# Side-chain changes in an antibody Fv directed at archaeal elongation factor 1-beta

An exposed β-sheet presents a mixed chemical problem: nonpolar side chains that benefit from burial lie beside charged ones that are costly to remove from water without a partner. Here an antibody Fv faces such a surface on elongation factor 1-beta from Archaea.

Target sequence: MGEVGMQYRVLPEGLDVDLDKLKHEIAKALPKEAALRASETRPVAYGLNALHVLIVIDDKKGGAEQIEDAISKVPGVQSVEIVEMGLL

Starting Fv: VH: QVQLVQSGAEVKKPGASVKVSCKASGYTFTDYSMHWVRQAPGQGLEWMGYIFRGDDYKSYHQNFKDRVTMTRDTSISTAYMELSRLRSDDTAVYYCARAMELSFFIYFLDIWGQGTTVTVSS VL: DIVMSQSPSSLSASVGDRVTITCKSSQSVYKEIKDQDALAWYQQKPGKSPKLLIYWASKLESGVPDRFSGSGSGTDFTLTISSLQPEDFATYYCQQALGPATFGQGTKLEIK

Co-folded model of the target and the binder:
């Protein structure tokens, strides 16, 4: 029962990465059972922002590594790490 | 200053639908998820679902998923809850409630609307 | 769903009394990454919407008198009113926020 939410922190490669475009590319890269449902920008340092995304999996348990791997391969992503998981 | 103002009382026949509105003011509407909770006469609180602060993601309690639709119009800071195929046991006060902004996953309901009484009678 | 059970279902007390209401969850509501229990208490007076009193099991919401306190962890939680006042006549609900919200069935507090 229920859906699982995962919050990922996505660090862009540099200040020249368009975070709105990065968000859309991440959404496209997700496996079919997962969806990007929310995002927000949080400052890191020196004008650099991280993109925080909420990824939701419907009717599936686990899978953080599969989703993390997909995000990590998106051009412009320096790093991705899971911050929090929860039932939605 | 922060408040949620709901639409007025409704009287419906079994089989009809009702759409309750909830207008927010005093805060940035899209920064907070909106929840809907109902209370039958003399009964406790029953969570119905929410619309998430991000996109239009929604999560509905299993008891309502087939009959409820939650939407919002961010241009007028208004949330809506529509319940279809009404039954007499849907008679209740329906509340909208704002979740505290804490994380994507943790919801304490810090601001409540005044409630909308929906009466379903044959 | 996480089931929330309150005890007692109703309670009669006098002004000045110390009142306790308990809430038990069917599973732990502890959120490890926050190191806090996802548990809230609400007060509802007749004809009014609920009011948040306590969140994170023990944190007092702004404007709530300090005679209200919350305690407990894991599955067992307590709301305490240290010296009951006439305006505290109400129904009290606990709520878990670890997953989709569920509420206790309520505890009606009446004045003797």
């Amino acid at each position: 029962m229920g859906e699982v939410g995962m919050q990922y922190r996505v660090l862009p490669e540099g200040l020249d990465v368009d975070l709105d475009k990065l968000k859309h590319e991440i959404a496209k890269a997700l496996p079919k059972e997962a969806a990007l449902r929310a995002s927000e920008t949080r400052p890191v340092a020196y004008g650099l922002n991280a993109l925080h995304v909420l990824i939701v999996i419907d009717d599936k348990k686990g899978g953080a590594e599969q989703i993390e791997d997909a995000i990590s391969k998106v051009p412009g992503v320096q790093s991705v790490e899971i911050v929090e998981m929860g039932l939605l | 200053q922060v408040q949620l103002v709901q639409s007025g009382a409704e009287v419906k026949k079994p089989g009809a639908s009702v759409k309750v509105s909830c207008k927010a003011s005093g805060y940035t509407f899209t920064d907070y998820s909106m929840h809907w909770v109902r209370q039958a006469p003399g009964q406790g609180l029953e969570w119905m679902g929410y619309i998430f602060r991000g996109d239009d993601y929604k999560s509905y309690h299993q008891n309502f998923k087939d009959r409820v639709t939650m939407t919002r119009d961010t241009s007028i800071s208004t949330a809506y809850m529509e319940l279809s195929r009404l039954r007499s046991d849907d008679t209740a006060v329906y509340y909208c409630a704002r979740a505290m902004e804490l994380s994507f996953f943790i919801y304490f309901l810090d601001i409540w609307g005044q409630g909308t009484t929906v009466t379903v009678s044959s | 769903d996480i089931v929330m059970s309150q005890s007692p279902s109703s309670l009669s007390a006098s002004v000045g009394d110390r009142v306790t209401i308990t809430c038990k969850s069917s599973q732990s509501v502890y959120k490890e990454i926050k190191d806090q229990d996802a548990l809230a208490w609400y007060q509802q007076k007749p004809g009014k919407s609920p009011k948040l009193l306590i969140y994170w099991a023990s944190k007092l919401e702004s404007g709530v008198p300090d005679r209200f306190s919350g305690s407990g962890s894991g599955t067992d939680f307590t709301l305490t009113i240290s010296s009951l006042q006439p305006e505290d006549f109400a129904t009290y609900y606990c709520q878990q926020a670890l997953g989709p919200a569920t509420f206790g069935q309520g505890t009606k507090l009446e004045i003797k």

All structures and effects described here come from computation, not experiment. Numbering is sequential along each chain and follows no antibody convention. Fv residues are marked heavy or light, and all others belong to the target. Each trial is compared with the current lead, initially the starting Fv.

## 1. Heavy 52, light 98 and light 100

Heavy phenylalanine 52 to isoleucine is combined with light leucine 98 to phenylalanine and light proline 100 to leucine. The original residues respectively rest on target Ala38, graze Leu87, and cover Leu87 and Leu88. The mutations are predicted to make binding weaker.

Light Phe98 reaches Glu84 and Gly86, but neither heavy Ile52 nor light Leu100 keeps a stable contact. The lost packing may outweigh the new.

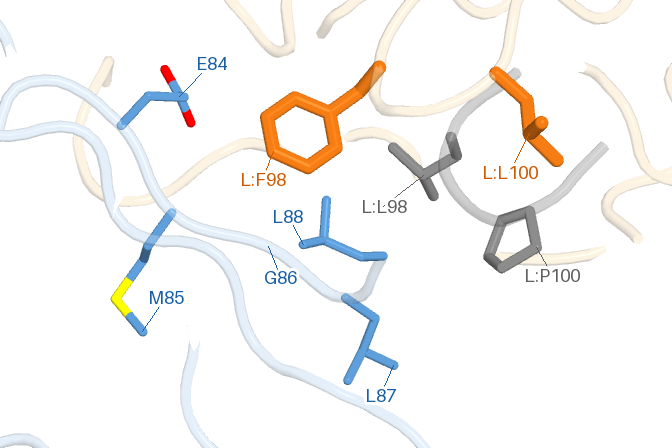
Light leucine 98 to phenylalanine and proline 100 to leucine near target Glu84 through Leu88, with old side chains gray, new ones orange and target residues blue. These views use one predicted model apiece and draw its polar contacts as dashes; the description keeps to bonds found in a majority of the models.

## 2. Light 31

Light lysine 31 to tyrosine replaces a CDR-L1 residue that forms a salt bridge with target Glu84 and a hydrogen bond to the Met85 backbone. The variant is expected to be a worse binder.

The tyrosine hydrogen-bonds to both partners and lies against Met85. Exchanging a charge pair for a neutral bond may contribute to the decline.

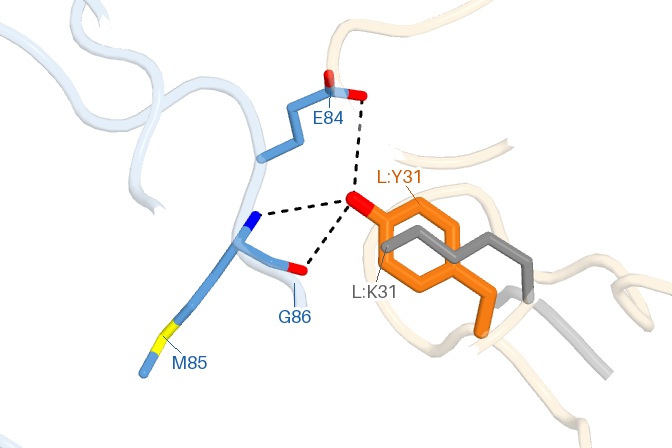
Light lysine 31 to tyrosine beside target Glu84, Met85 and Gly86.

## 3. Heavy 50, 103 and 104

The heavy chain receives tyrosine 50 to phenylalanine, serine 103 to aspartate and phenylalanine 104 to tyrosine. The first two positions skim target Leu88 and Glu84, respectively, while the third contacts Gln7, Glu40 and Leu54. The result is a predicted affinity loss.

Heavy Asp103 pairs with Arg42 but sits near the negative Glu84, and heavy Tyr104 loses Glu40. Repulsion is a plausible cause, although no mutation is isolated.

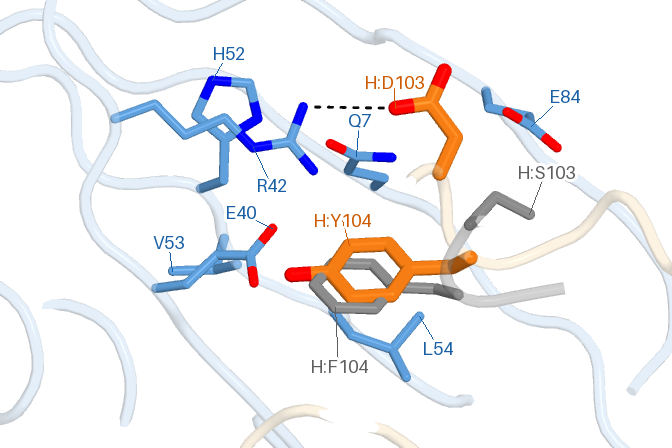
Heavy phenylalanine 104 to tyrosine and serine 103 to aspartate among target Gln7, Glu40, Arg42, Leu54 and Glu84.

## 4. Heavy 50

Heavy tyrosine 50 to alanine removes a CDR-H2 ring that only brushes target Leu88. The mutation makes modelled binding essentially no different, and the current lead stays.

The alanine has no persistent contact. The ring appears to contribute little, though compensation is possible: heavy Asp55 gains a salt bridge to Lys23 while light Pro100 loses Leu88.

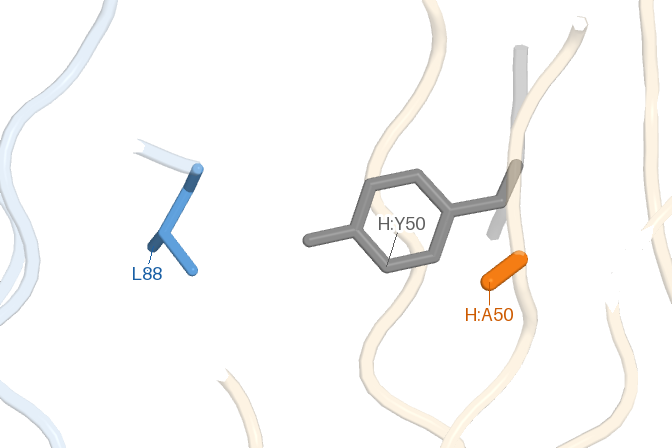
Heavy tyrosine 50 to alanine near target Leu88.

## 5. Light 99

Light glycine 99 to asparagine adds a side chain where CDR-L3 makes marginal contact with target Leu87. The variant is predicted to be a better binder and becomes the current lead.

The asparagine settles against the terminal Leu88, which light Pro100 gives up, while heavy Phe105 loses Met6 and Gln7. The benefit probably comes from a better fit around the end of the target chain.

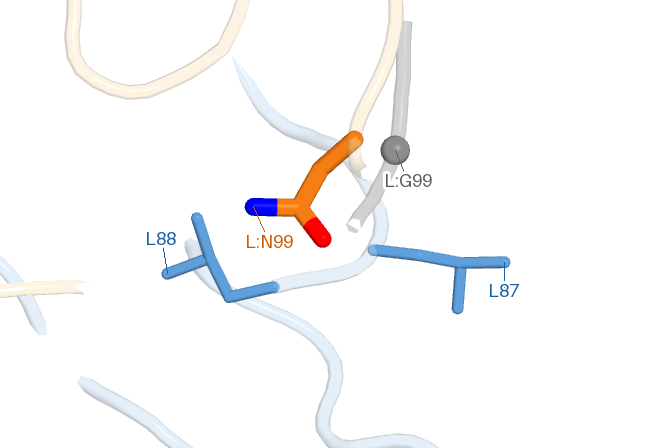
Light glycine 99 to asparagine beside target Leu87 and Leu88.

## 6. Heavy 52 and 106

Heavy phenylalanine 52 to proline accompanies heavy isoleucine 106 to leucine. In the current lead, these positions just reach target Glu40 and Glu84, respectively. Predicted affinity falls sharply.

The complex can no longer be modelled reliably, so contacts offer no explanation. Proline may distort the CDR-H2 backbone, but an effect of the leucine on CDR-H3 cannot be excluded.

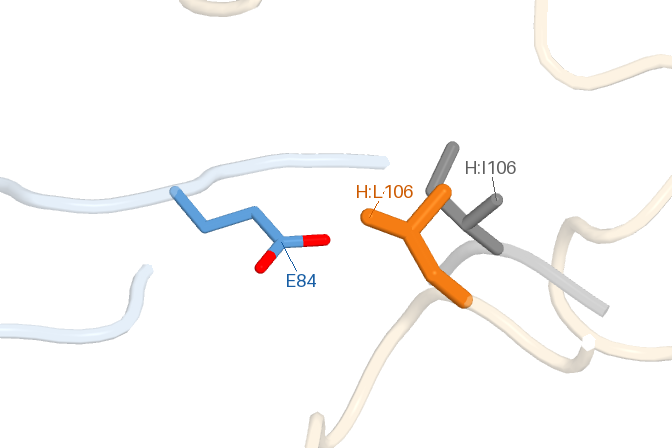
Heavy isoleucine 106 to leucine near target Glu84.

## 7. Heavy 104 and 106

Heavy phenylalanine 104 to threonine is paired with heavy isoleucine 106 to lysine. The ring lies across target Gln7, Ala38 and Leu54, and the isoleucine grazes Glu84. The pair is computed to make binding much weaker.

No dependable placement on the target emerges. Threonine probably cannot cover the same nonpolar area, and the new charge may also unsettle the loop.

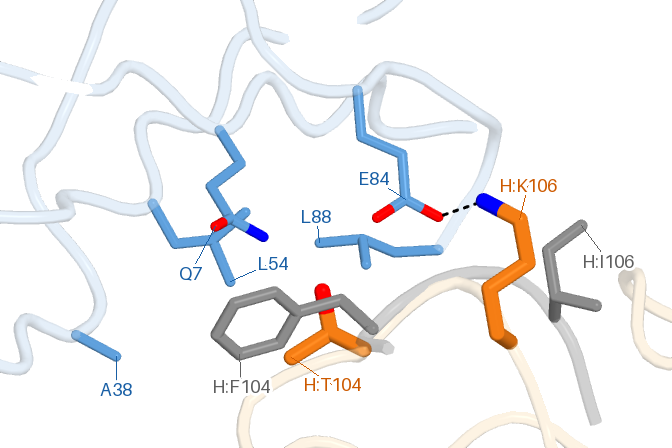
Heavy phenylalanine 104 to threonine and isoleucine 106 to lysine with target Gln7, Ala38, Leu54 and Glu84.

## 8. Heavy 53, heavy 102 and light 31

The mutations are heavy arginine 53 to lysine, heavy leucine 102 to histidine and light lysine 31 to arginine. Heavy Arg53 lies against target Glu40 in a salt bridge, close to Arg42. Heavy Leu102 brushes both, and light Lys31 bonds to the Met85 backbone. The variant is expected to be a far worse binder.

The salt bridge and backbone bond survive, but both heavy positions lose their other contact with Glu40. These modest changes do not readily explain so large an effect.

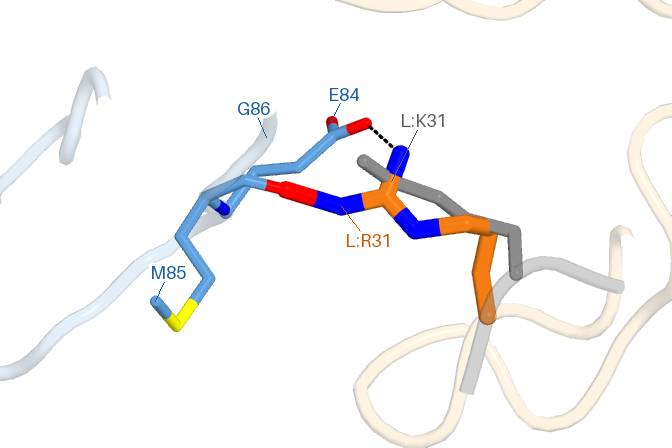
Light lysine 31 to arginine beside target Glu84, Met85 and Gly86.

## 9. Heavy 52 and 105

Heavy phenylalanine 52 to arginine comes with heavy phenylalanine 105 to asparagine. The former ring skims target Glu40, whereas the latter sits among Gly5, Leu54, Glu84, Met85, Gly86 and Leu88. A large affinity loss is predicted.

The bound arrangement becomes uncertain. Replacing a central aromatic ring with a small amide is a likely cause, though the arginine may share responsibility.

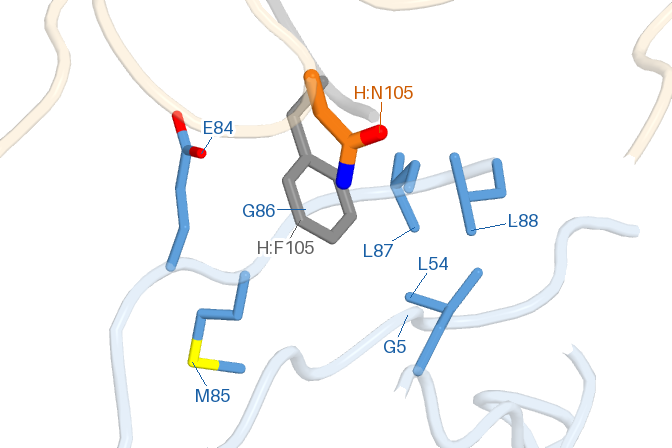
Heavy phenylalanine 105 to asparagine, superimposed on the current lead's pose, with target Gly5, Leu54 and Glu84 through Leu88.

## 10. Heavy 52, light 31 and light 36

This trial joins heavy phenylalanine 52 to tyrosine, light lysine 31 to tyrosine and light glutamine 36 to lysine. The phenylalanine grazes target Glu40, the original lysine bonds to the Met85 backbone, and the glutamine has no stable contact. Together the mutations make predicted binding weaker.

Light Tyr31 retains the backbone bond, heavy Tyr52 only brushes Glu40 and Arg42, and light Lys36 finds no partner. The contacts reveal no clear cause.

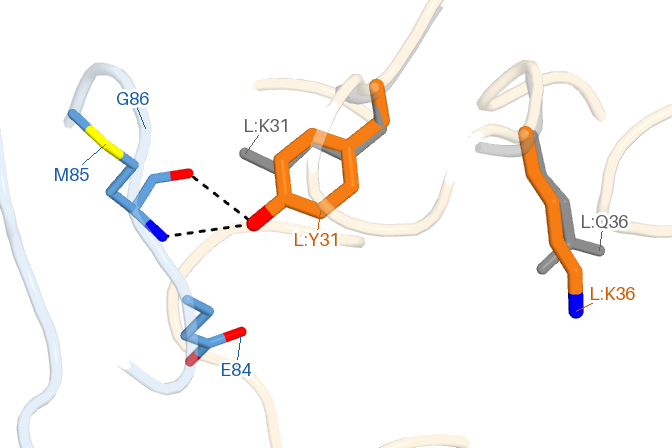
Light lysine 31 to tyrosine and glutamine 36 to lysine with target Glu84, Met85 and Gly86.

## 11. Heavy 50 and 103

Heavy tyrosine 50 to asparagine is combined with heavy serine 103 to aspartate. The tyrosine skims target Leu88, and the serine hydrogen-bonds to Glu84. The models indicate a much worse binder.

Heavy Asn50 makes no lasting contact, and heavy Asp103 puts one carboxylate beside another in place of the hydrogen bond. As in trial 3, repulsion from Glu84 is plausible, but the aspartate is again not tested alone.

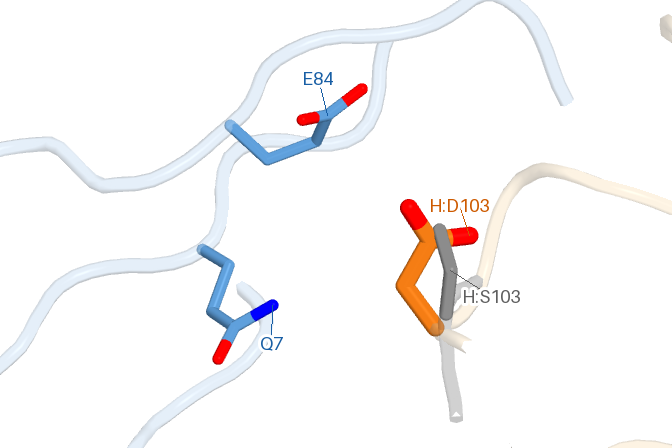
Heavy serine 103 to aspartate near target Gln7 and Glu84.

## 12. Light 34

Light lysine 34 to asparagine changes a CDR-L1 residue that forms a salt bridge with target Glu84. The predicted affinity loss is large.

The shorter, neutral asparagine scarcely reaches Glu84. Although heavy-chain packing also shifts, this single mutation suggests that a positive charge within reach of that carboxylate is important.

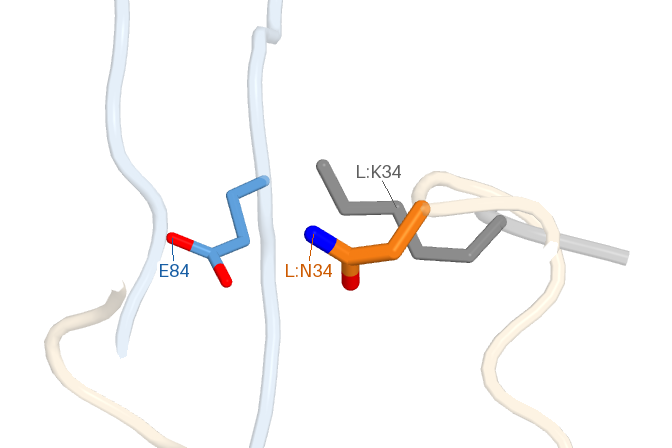
Light lysine 34 to asparagine beside target Glu84.

## 13. Light 31

Light lysine 31 to tyrosine is now tested alone in the background containing light Asn99, where the lysine hydrogen-bonds to the target Met85 backbone. The mutation again makes computed binding weaker.

The bond persists, and heavy Phe104 gains a backbone hydrogen bond to Glu84, but heavy Phe105 loses Leu54. No salt bridge is lost here, so the explanation in trial 2 is at best partial. A slender, flexible cation may simply suit this acidic edge better than a ring.

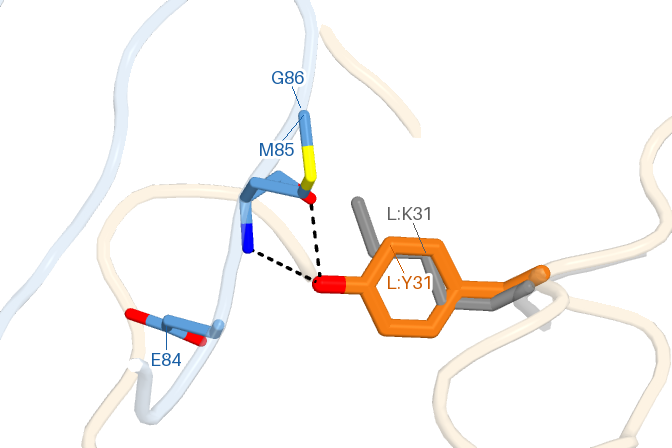
Light lysine 31 to tyrosine with target Glu84, Met85 and Gly86.

## 14. Heavy 57 and light 34

Heavy tyrosine 57 to phenylalanine accompanies light lysine 34 to arginine. The tyrosine rests on target Arg37, Ala38 and Leu54, and the lysine pairs with Glu84. The variant is expected to be a better binder, and both mutations enter the current lead.

Heavy Phe57 keeps its neighbors and adds Leu88, while light Arg34 preserves the salt bridge. Removing the hydroxyl may ease burial among leucines, and arginine may engage the carboxylate better, but the contributions cannot be separated.

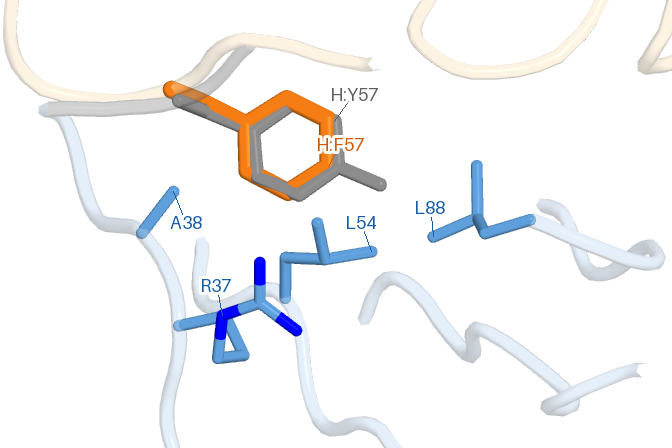
Heavy tyrosine 57 to phenylalanine among target Arg37, Ala38, Leu54 and Leu88.

## 15. Heavy 54, 55 and 102

The heavy chain receives glycine 54 to alanine, aspartate 55 to glycine and leucine 102 to aspartate. The leucine grazes target Glu40, and the others have no stable contact. Predicted affinity rises, and all three mutations are carried forward.

Heavy Ala54 brushes Glu40, heavy Gly55 remains unengaged, and heavy Asp102 just reaches Arg42. At Glu84, heavy Ser103 gains a hydrogen bond while light Lys31 loses a salt bridge present in the preceding lead. Loop shape or an acid near Arg42 may help, but the contacts leave the cause open.

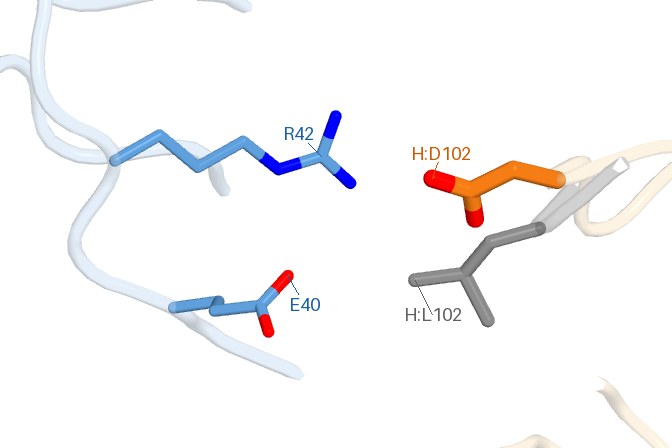
Heavy leucine 102 to aspartate near target Glu40 and Arg42.

## 16. Light 99

Light asparagine 99 to methionine replaces a residue that now lies against both target Leu87 and Leu88. The mutation is predicted to make binding far weaker.

Methionine retains only Leu87, and new polar contacts elsewhere do not compensate. Because the original glycine also misses Leu88, a compact side chain that fits against the terminal residue seems more valuable than hydrophobicity alone.

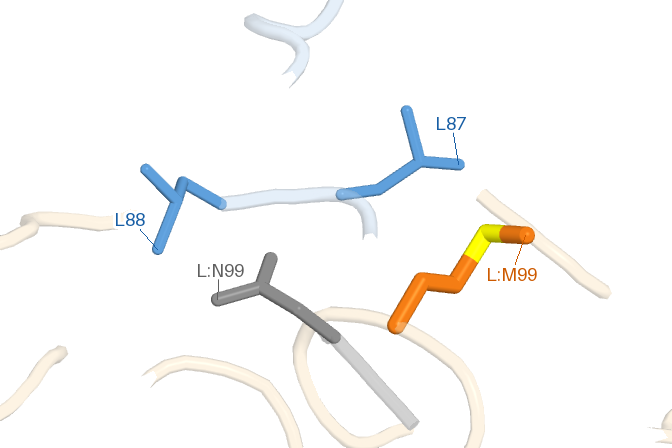
Light asparagine 99 to methionine beside target Leu87 and Leu88.

## 17. Heavy 105

Heavy phenylalanine 105 to isoleucine alters the residue seated among target Gly5, Leu54, Glu84, Met85, Gly86 and Leu88. The variant is modelled as a far worse binder.

Isoleucine keeps only Glu84 and Gly86. The target's glycines probably leave a shallow floor that a flat ring covers and a shorter side chain cannot, consistent with the asparagine in trial 9.

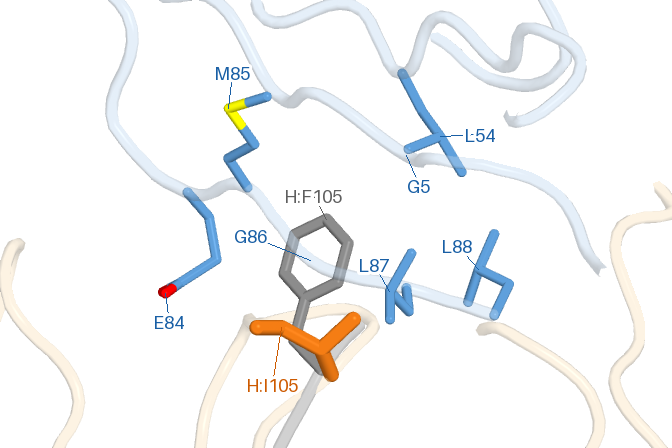
Heavy phenylalanine 105 to isoleucine with target Gly5, Leu54 and Glu84 through Leu88.

## 18. Heavy 104

Heavy phenylalanine 104 to tryptophan enlarges the ring lying on target Gln7, Ala38 and Leu54. The variant shows a predicted affinity loss.

Tryptophan keeps these neighbors and adds Glu40, so lost contact is not the explanation. Alongside the tyrosine and threonine variants, which carry other mutations too, this suggests a preference for the size and nonpolar character of phenylalanine.

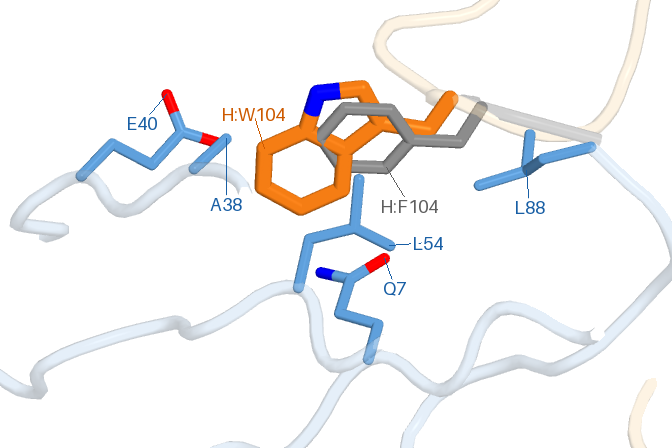
Heavy phenylalanine 104 to tryptophan among target Gln7, Ala38, Glu40 and Leu54.

## The final design

The best design is the lead from trial 15. Its light chain carries lysine 34 to arginine and glycine 99 to asparagine. Its heavy chain carries glycine 54 to alanine, aspartate 55 to glycine, tyrosine 57 to phenylalanine and leucine 102 to aspartate. It is predicted to bind far better than the starting Fv, and its interface is modelled with confidence.

Final Fv: VH: QVQLVQSGAEVKKPGASVKVSCKASGYTFTDYSMHWVRQAPGQGLEWMGYIFRAGDFKSYHQNFKDRVTMTRDTSISTAYMELSRLRSDDTAVYYCARAMEDSFFIYFLDIWGQGTTVTVSS VL: DIVMSQSPSSLSASVGDRVTITCKSSQSVYKEIRDQDALAWYQQKPGKSPKLLIYWASKLESGVPDRFSGSGSGTDFTLTISSLQPEDFATYYCQQALNPATFGQGTKLEIK

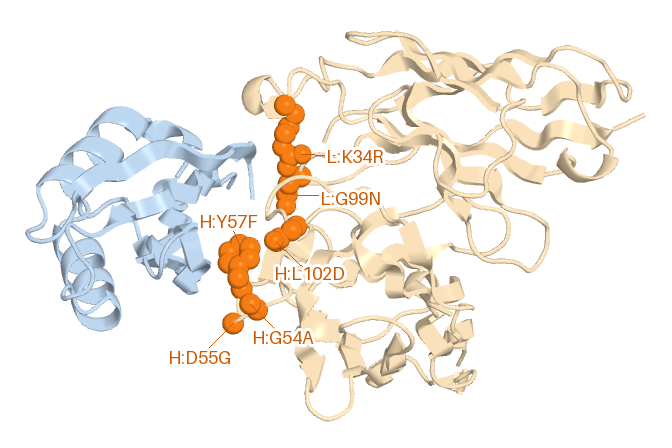
The whole final complex, with the target pale blue, the Fv pale orange and side chains that differ from the start as orange spheres.

## What the target asks of a binder

The predictions favor a core of phenyl rings around target Leu54. Heavy Phe105 covers Gly5 and the strand from Glu84 to Gly86, heavy Phe104 extends to Gln7 and Ala38, and heavy Phe57 reaches Arg37 and Leu88.

Around this core, they favor complementary polar groups. Target Glu84 is best met by a long positive side chain at light 34, supported by a hydroxyl at heavy 103. Lysine at light 31 bonds to the neighboring Met85 backbone, heavy Arg53 pairs with Glu40, and a compact asparagine at light 99 fits against Leu87 and Leu88.

The clearest predicted liabilities, each tested alone, are isoleucine at heavy 105, asparagine at light 34 and methionine at light 99, followed by tryptophan at heavy 104 and tyrosine at light 31. An acid at heavy 103 and replacements of heavy Phe52 also appear unfavorable, though only in combinations. Overall, the models favor matching shape and charge over adding bulk.